# Swapping side chains in a minibinder for a DUF3598 protein

The target was a DUF3598 domain-containing protein from Pseudomonadota.

Target sequence: MTSDDAVMRIMRRHEGTWRGRYRHIDIDGVLLDEHDTAVECVFPDEGPYAYVQRNRFSWPDGREESMEFGGVLRDGMLHWDTDSFTGHAWVTHEDAILLKLYRKDEPGVTFTEIILLEDGADHRCRTWHWFRDGTPFQRTLCDEYRVRE

Starting minibinder: SSPEEEALRKEAYEAMKKQGLGDLLLEFMEKLDKADEKEGREVLEEQLKKVRDRLKNELGLSEEEAEKYGREAMNFMRRLVYIRFNRGKNDF

Modelled complex:
């Protein structure tokens, strides 16, 4: 099994549509904001991307934001290079997905995200650790539940 | 500012004036209106100190009392900075 095959085996566990709620929390535990998410994880058979993610965020006042981005499989990792950010993702023993993302639109802001899903489960957890110029300043927490047909 | 930011400002003011801190929130919002994100973080740190000092030095609260009594006010100010500068930037 190649390192590319190993990362994609774990990534494909997440295929489908997920709904959840983001909670953004500062380092003192203050809830800064929360909002709903819908996330689609797609694995195209053609084109340059091995993985595509489509996000929709919504707030109680009716504001919505949508985004889509694709990852390129290389050297046992997924890589992103968009107008807004660069980053990469890998898998660990125990089948965790970790990713590191660097904001282009907020210089000096990065995060590390951890994504955990038990094989065959319909509930995944995601945790972001945000850094500004190398100093942690925020967390984001999300529990996501698979949407079934 | 967005309707959500305006609503939070109103809620914050009503809560903070009951605590004798309304003037500190008005000062904060005026400075925040003129700030970019980096300046906004500096404004926040300065204003949190002013709230804490007011509670301890002018209202006679202990450190513990000031932290408990001022928690809601300080949380409102942190949320105002986030809503103004950082909302909607978690793409992943």
């Amino acid at each position: 099994m190649t390192s590319d095959d190993a990362v994609m085996r774990i990534m494909r566990r997440h295929e489908g549509t997920w709904r959840g709620r983001y909670r953004h929390i500062d380092i003192d535990g203050v809830l800064l904001d929360e909002h709903d998410t819908a996330v689609e994880c797609v694995f195209p058979d053609e084109g340059p991307y091995a993985y595509v993610q489509r996000n929709r965020f919504s707030w109680p006042d009716g504001r919505e934001e949508s985004m889509e981005f694709g990852g390129v499989l290389r050297d046992g990792m997924l890589h992103w290079d968009t107008d807004s950010f660069t980053g990469h993702a890998w898998v660990t023993h125990e089948d965790a997905i970790l990713l590191k993302l660097y904001r282009k639109d907020e210089p000096g802001v990065t995060f590390t995200e951890i994504i955990l899903l038990e094989d065959g489960a319909d509930h995944r957890c995601r945790t972001w650790h945000w850094f500004r110029d190398g100093t942690p300043f925020q967390r984001t927490l999300c529990d996501e539940y698979r949407v079934r047909e | 500012s967005s309707p959500e930011e305006e609503a939070l400002r109103k809620e914050a003011y009503e809560a903070m004036k009951k605590q004798g801190l309304g003037d500190l929130l008005l000062e904060f919002m005026e400075k925040l209106d003129k700030a970019d994100e980096k300046e906004g973080r500096e404004v926040l740190e300065e204003q949190l100190k002013k709230v804490r000092d007011r509670l301890k030095n002018e209202l006679g609260l202990s450190e513990e009392e000031a932290e408990k009594y001022g928690r809601e006010a300080m949380n409102f100010m942190r949320r105002l900075v986030y809503i103004r500068f950082n909302r909607g930037k978690n793409d992943f």

All structures here were computed rather than measured, so every effect on binding is a prediction.

## Round 1: methionine in place of Asn86

Methionine in place of Asn86, on the binder's fourth helix, ranked about level with the starting design, which remained the reference (the best design so far). The asparagine had only grazed the target's Glu106 and Arg132, whereas methionine rested against target Phe137. That nonpolar pairing was chemically reasonable but brought no net gain.

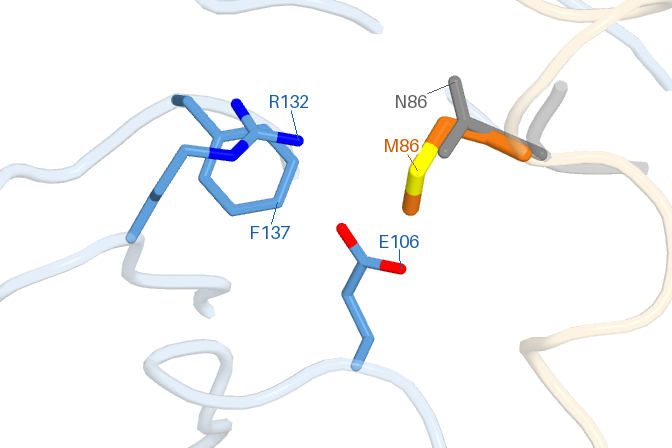
Methionine in place of Asn86, with the old side chain gray, the new one orange, and target Glu106, Arg132 and Phe137 blue. Only one of the repeated predictions is pictured each time, with dashes for its possible hydrogen bonds; only those that persist from model to model count as bonds in the text.

## Round 2: leucines in place of Tyr82 and Asn90, asparagine in place of Phe92

A binder with leucines in place of Tyr82 and Asn90 and asparagine in place of Phe92 scored far below the reference. Tyr82, on helix 4, had covered target His24, Leu32 and Asp33. In the binder's tail loop, Asn90 had touched target Trp128 and Trp130, while Phe92 had occupied a largely hydrophobic pocket. The variant could not be placed reliably, and no single swap could be blamed.

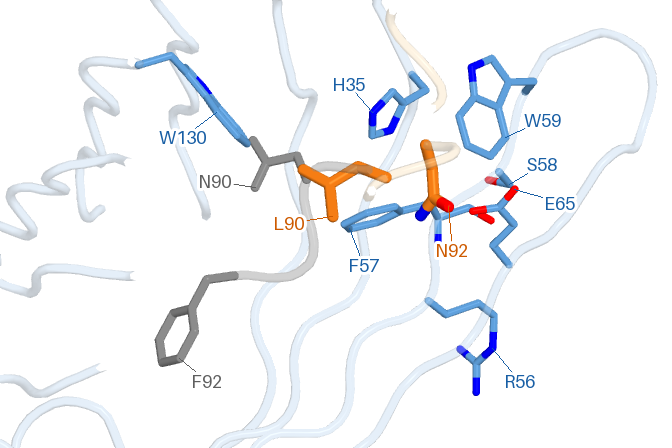
Asparagine in place of Phe92 and leucine in place of Asn90, laid onto the earlier pose near target His35, Phe57, Trp59 and Trp130.

## Round 3: glutamate in place of Arg87

Glutamate in place of Arg87, in the binder's tail, ranked worse than the reference. Arginine had formed a salt bridge with target Asp33 and leaned on target Trp59. The new binding arrangement was uncertain, but reversing the charge plausibly turned attraction to Asp33 into repulsion.

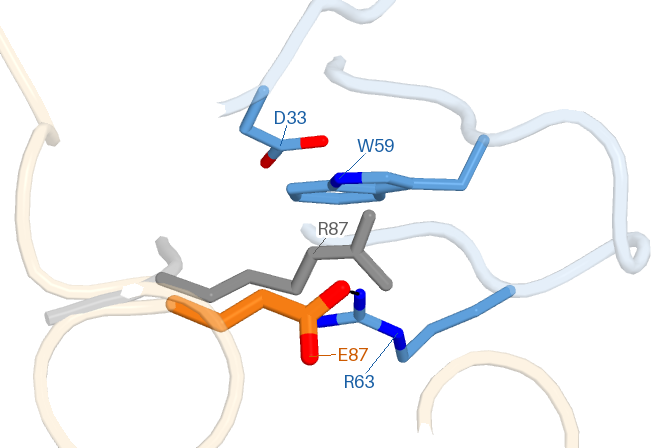
Glutamate in place of Arg87, beside target Asp33, Trp59 and Arg63.

## Round 4: glutamine in place of Phe92

The calculation disfavored glutamine in place of Phe92, the binder's last residue. The phenyl ring had nestled among target residues including Phe69, Trp80, Phe85, Leu99, Leu101 and Phe111. No dependable placement emerged for the variant, though a polar amide would be expected to suit such greasy surroundings poorly.

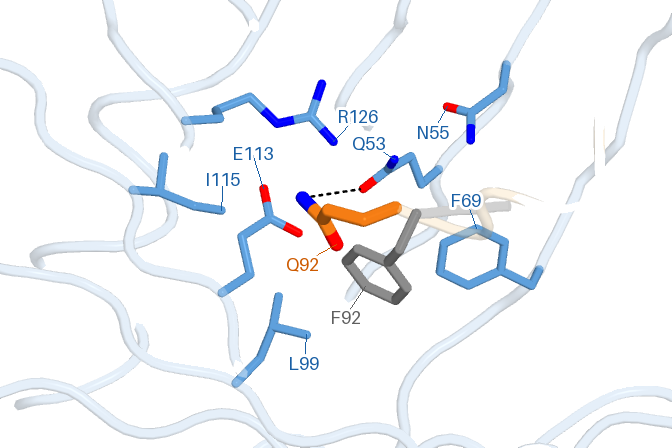
Glutamine in place of Phe92, with target Gln53, Asn55, Phe69, Leu99 and Arg126.

## Round 5: methionine in place of Tyr82

With methionine in place of Tyr82, the binder ranked far worse than the reference. Its position on the target became unclear, leaving no new contacts to compare. Tyrosine had offered a broad, rigid face to target His24, Leu32 and Asp33, which a slim, flexible chain probably could not reproduce.

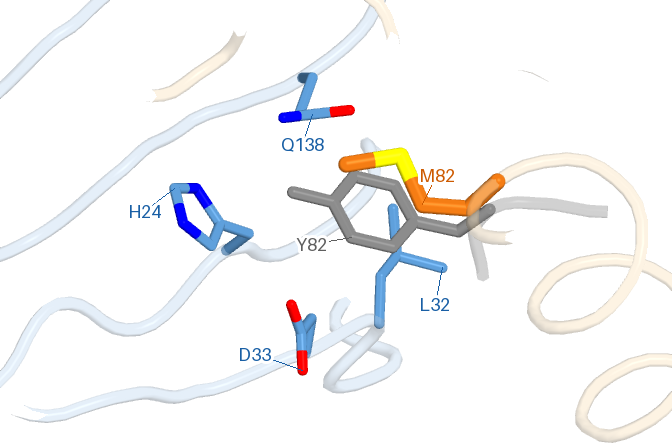
Methionine in place of Tyr82, near target His24, Leu32, Asp33 and Gln138.

## Round 6: threonine in place of Phe92

Threonine in place of the binder's Phe92 scored below the reference. As with glutamine, the modelled complex was too uncertain to interpret. Threonine is small and partly polar, so it likely gave up much of the ring's contact with target Phe85, Leu101 and Phe111.

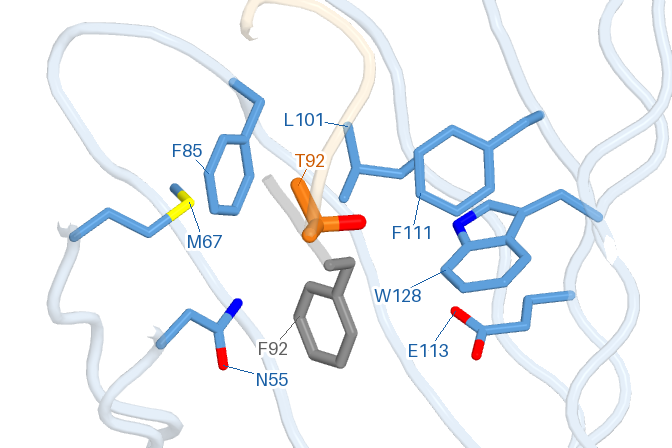
Threonine in place of Phe92, with target Met67, Phe85, Leu101 and Phe111.

## Round 7: glutamine in place of Asn75

Glutamine in place of Asn75, on the binder's helix 4, ranked better and became the new reference. Both amides lay against Val30 in a target loop. Glutamine's extra methylene may have fitted the valine more comfortably, but the contacts did not explain the gain.

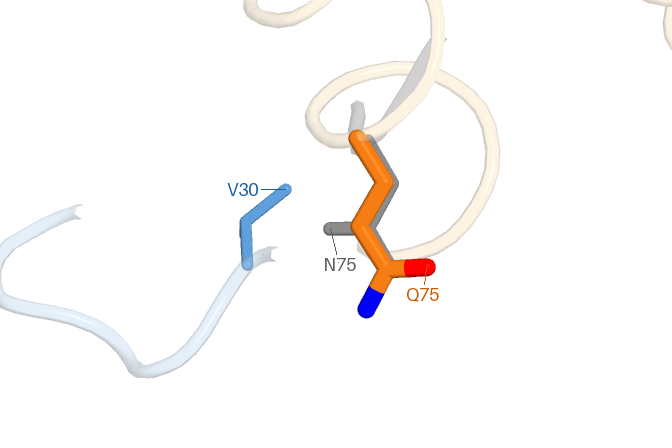
Glutamine in place of Asn75, next to target Val30.

## Round 8: serine in place of Asp91

Serine in place of Asp91, in the binder's tail, scored about the same as the reference and was not kept. The backbone hydrogen bond to target Asn55 survived, while the salt bridge to target Arg103 and the contact with target Met67 disappeared. That charge pair apparently contributed little overall.

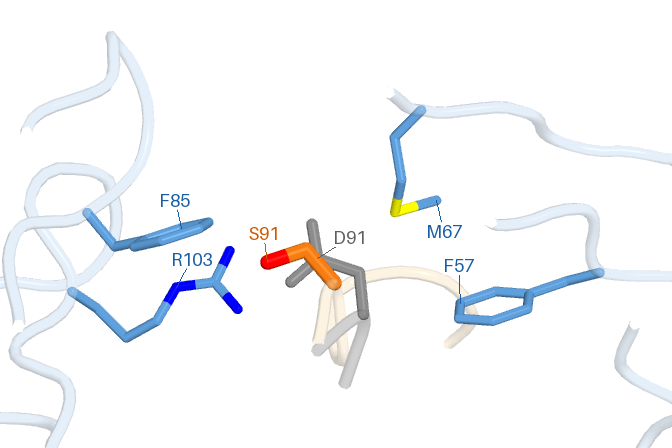
Serine in place of Asp91, among target Phe57, Met67, Phe85 and Arg103.

## Round 9: leucine in place of Arg41, tyrosine in place of Asn90, asparagine in place of Asp91

Together, leucine in place of Arg41, tyrosine in place of Asn90 and asparagine in place of Asp91 scored far above the reference, and all were carried forward.

On the binder's helix 3, Arg41 had sat against the target's similarly charged Arg132. Leucine made no lasting target contact, possibly relieving repulsion. In the tail, Asn90 had touched target His24 and Trp130, whereas Tyr90 lay against Trp130 and Phe137 and hydrogen-bonded to Glu106 and Arg132. Binder residue 91 left target Asn55, Met67 and Arg103 to settle against Tyr22 and Phe57, hydrogen-bonding to His24 and His35.

The binder's Arg87 and Lys89 also lost salt bridges. A better fit to the target's aromatic side chains may have outweighed those losses, but the credit belonged to the swaps as a group.

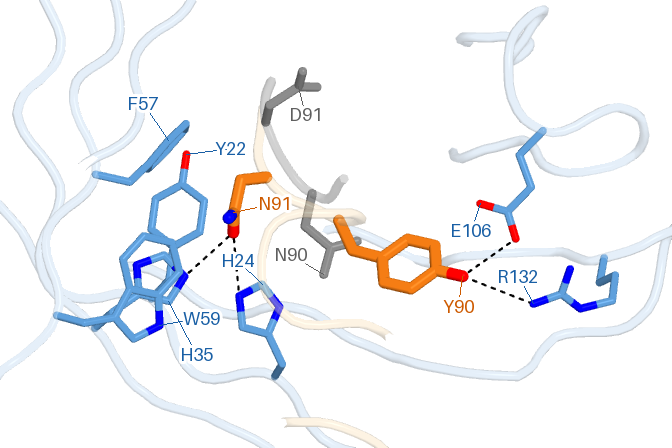
Tyrosine in place of Asn90 and asparagine in place of Asp91, with target Tyr22, His24, His35, Phe57, Glu106 and Arg132.

## Round 10: leucine in place of Tyr90

Leucine in place of the binder's Tyr90 was strongly disfavored relative to the new reference. It abandoned tyrosine's target partners, Glu106, Trp130, Arg132 and Phe137, for Met67 and Phe85. Neighboring binder Asn91 also lost its hydrogen bonds to the target histidines, suggesting that tyrosine had helped position the whole tail.

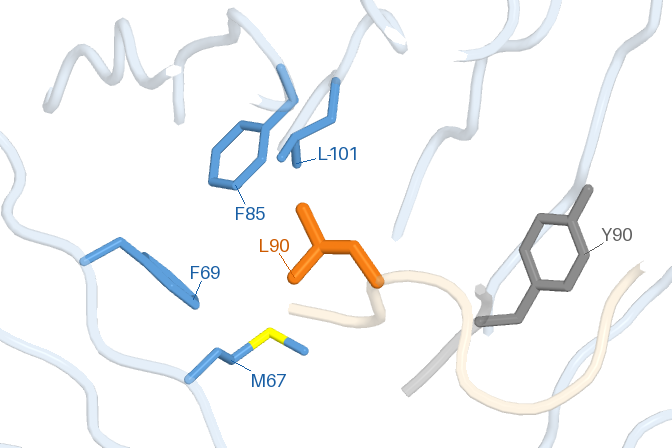
Leucine in place of Tyr90, with the old binder laid onto the new pose near target Met67, Phe69, Phe85 and Leu101.

## Round 11: lysine in place of Arg78

The calculation favored lysine in place of Arg78 on the binder's helix 4, making this design the reference. Lysine preserved arginine's salt bridges to target Asp26 and Asp28 and added close contact with Asp26 and Val30. Its narrower tip may have fitted this acidic patch better while supplying the same charge.

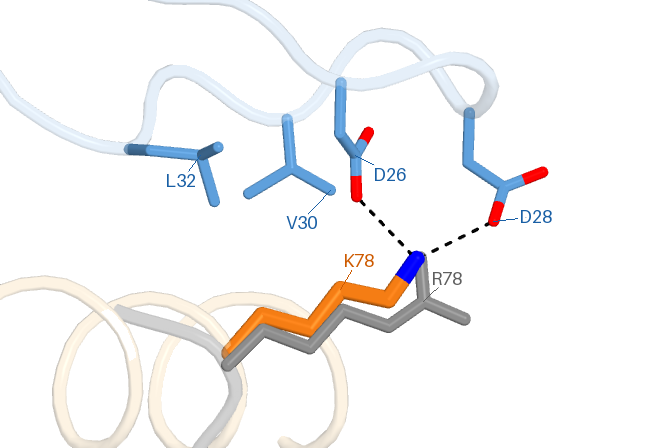
Lysine in place of Arg78, beside target Asp26, Asp28, Val30 and Leu32.

## Round 12: tyrosine in place of Arg87

Tyrosine in place of the binder's Arg87 ranked far worse than the reference. Like arginine, it touched target Trp59 and Arg63, and it even added a hydrogen bond to Trp59 and removed a pairing of like charges. Those local changes did not explain the drop. Elsewhere, binder Tyr82 lost contact with target His24, which may have mattered more.

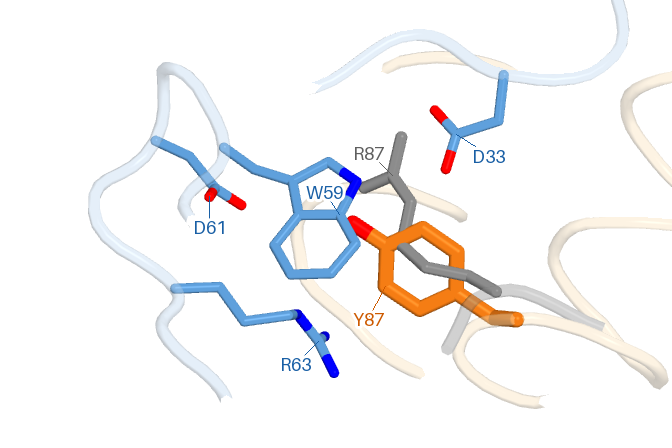
Tyrosine in place of Arg87, near target Asp33, Trp59, Asp61 and Arg63.

## Round 13: serines in place of Leu59 and Asn91, leucine in place of Tyr90

Serines in place of the binder's Leu59 and Asn91, combined with leucine in place of Tyr90, scored far below the reference. Position 59, in a loop, had no persistent target contact before or after. Leu90 again left tyrosine's site, this time for target Phe69 and Phe85. Ser91 stayed against target Tyr22 but traded the histidine hydrogen bonds for a backbone hydrogen bond to target Trp128. Given round 10, losing Tyr90 could have accounted for much of the decline.

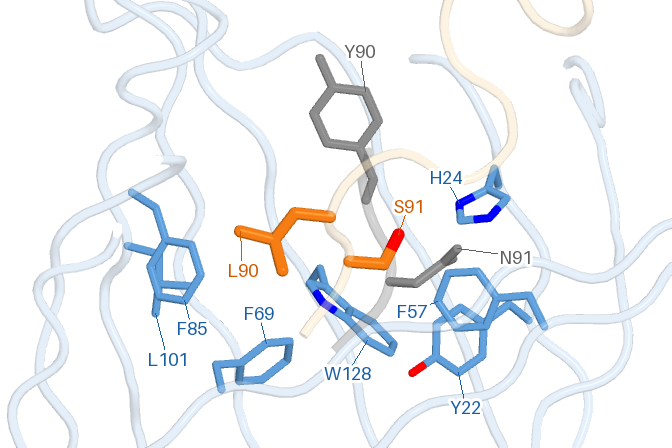
Leucine in place of Tyr90 and serine in place of Asn91, with the old binder laid onto the new pose near target Tyr22, Phe69, Phe85 and Trp128.

## Round 14: alanine in place of Arg87

Alanine in place of the binder's Arg87 ranked worse than the reference. Arginine had stretched along target Trp59 and Arg63, while alanine only brushed Arg63. Reach seemed useful even beside a like charge, although the glutamate and tyrosine results suggested that size alone was not enough.

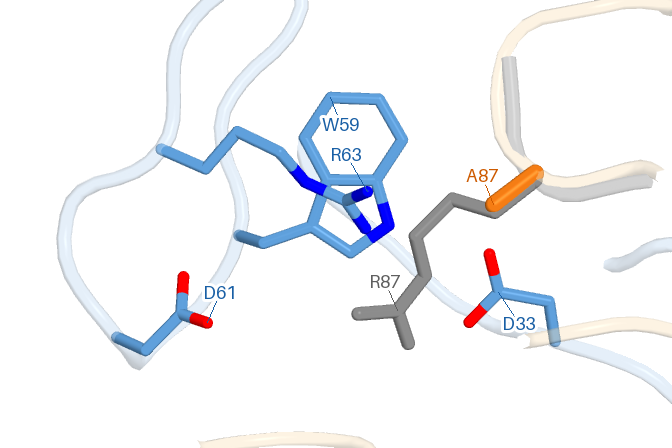
Alanine in place of Arg87, with target Asp33, Trp59, Asp61 and Arg63.

## Round 15: phenylalanine in place of Tyr82

Phenylalanine in place of the binder's Tyr82 ranked roughly even with the reference, so tyrosine stayed. The ring still met target His24, Leu32 and Asp33, implying that it mattered more than the hydroxyl. Binder Tyr90 lost its hydrogen bonds to target Glu106 and Arg132 at no evident cost, hinting that its value also lay largely in its ring.

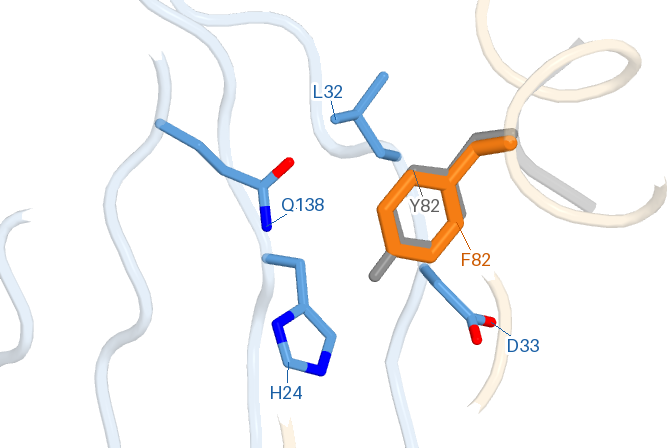
Phenylalanine in place of Tyr82, beside target His24, Leu32, Asp33 and Gln138.

## Round 16: tyrosine in place of Lys78, serine in place of Tyr82, methionine in place of Lys89

Tyrosine in place of Lys78, serine in place of Tyr82 and methionine in place of Lys89 gave a binder that the calculation strongly disfavored. No trustworthy binding geometry emerged. The swaps removed the charge facing target Asp26 and Asp28 and the ring at binder position 82, both plausible costs. Lys89 had made only a backbone hydrogen bond, to target Arg103, and its share could not be separated.

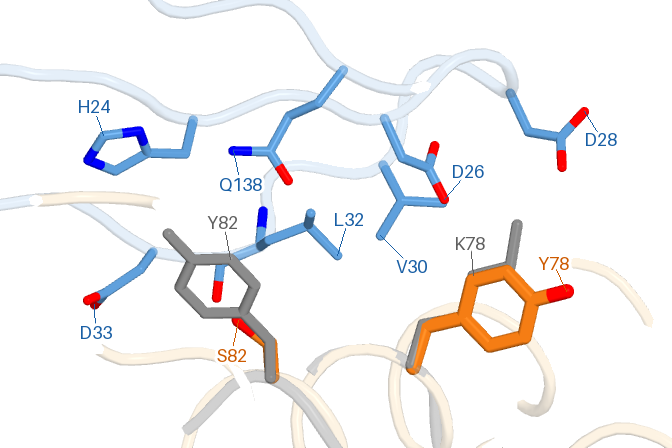
Tyrosine in place of Lys78 and serine in place of Tyr82, laid onto the earlier pose near target His24, Asp26, Asp28, Leu32 and Asp33.

## Round 17: asparagines in place of Gln75 and Tyr90, leucine in place of Arg87

With asparagines in place of Gln75 and Tyr90 and leucine in place of Arg87, the binder scored far below the reference and shifted on the target. Asn75 still touched target Val30, but Leu87 lost arginine's hold on target Trp59 and Arg63. Asn90 kept target Trp130 while exchanging tyrosine's other partners for Tyr22 and Trp128, and binder Asn91 lost its histidine hydrogen bonds. The rearranged tail probably contributed, though no swap was isolated.

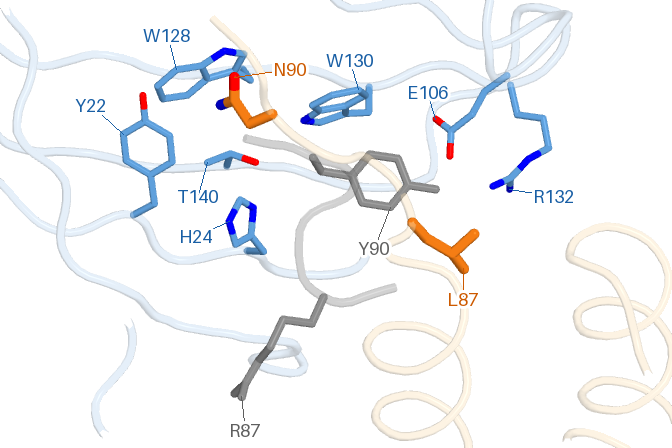
Asparagine in place of Tyr90 and leucine in place of Arg87, with target Tyr22, Glu106, Trp128, Trp130 and Arg132.

## The design with Leu41, Gln75, Lys78, Tyr90 and Asn91

The best design overall was the reference from round 11, which also carried the swaps from rounds 7 and 9. It ranked far better than the start, and its interface was predicted with confidence.

Final minibinder: SSPEEEALRKEAYEAMKKQGLGDLLLEFMEKLDKADEKEGLEVLEEQLKKVRDRLKNELGLSEEEAEKYGREAMQFMKRLVYIRFNRGKYNF

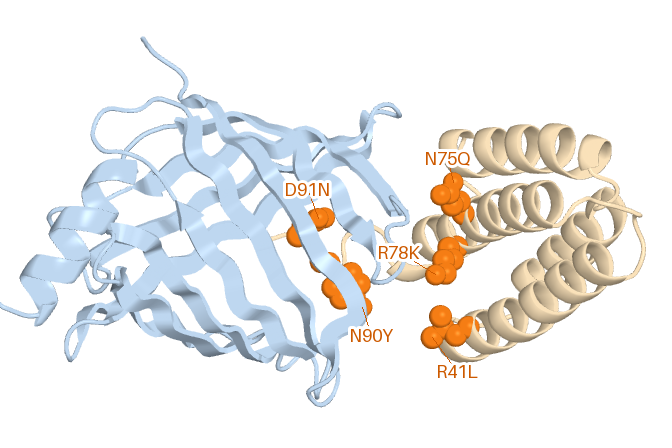
The whole final complex, with the target pale blue, the binder pale orange and the side chains that differ from the start as orange spheres.

## What this target wants from a binder

The predictions favored an interface carried by the binder's fourth helix and tail. On the helix, they preferred glutamine at 75 against target Val30, lysine at 78 facing target Asp26 and Asp28, and an aromatic ring at 82 over target His24, Leu32 and Asp33. Tyrosine and phenylalanine served about equally there.

In the tail, they favored arginine at 87 along target Trp59, tyrosine at 90 against target Trp130 and Phe137, and phenylalanine at 92 among target Phe85, Leu101 and Phe111. Asparagine at 91, bonded to target His24 and His35, and an uncharged leucine at 41 on helix 3 belonged to the preferred combination, though neither was tested alone.

The swaps to avoid, by these predictions, were nonaromatic replacements for the binder's Tyr82 or Tyr90, polar residues in place of Phe92, and glutamate, alanine or tyrosine in place of Arg87. Keeping the aromatic rings seated appeared to matter more for predicted binding than simply adding hydrogen bonds or salt bridges.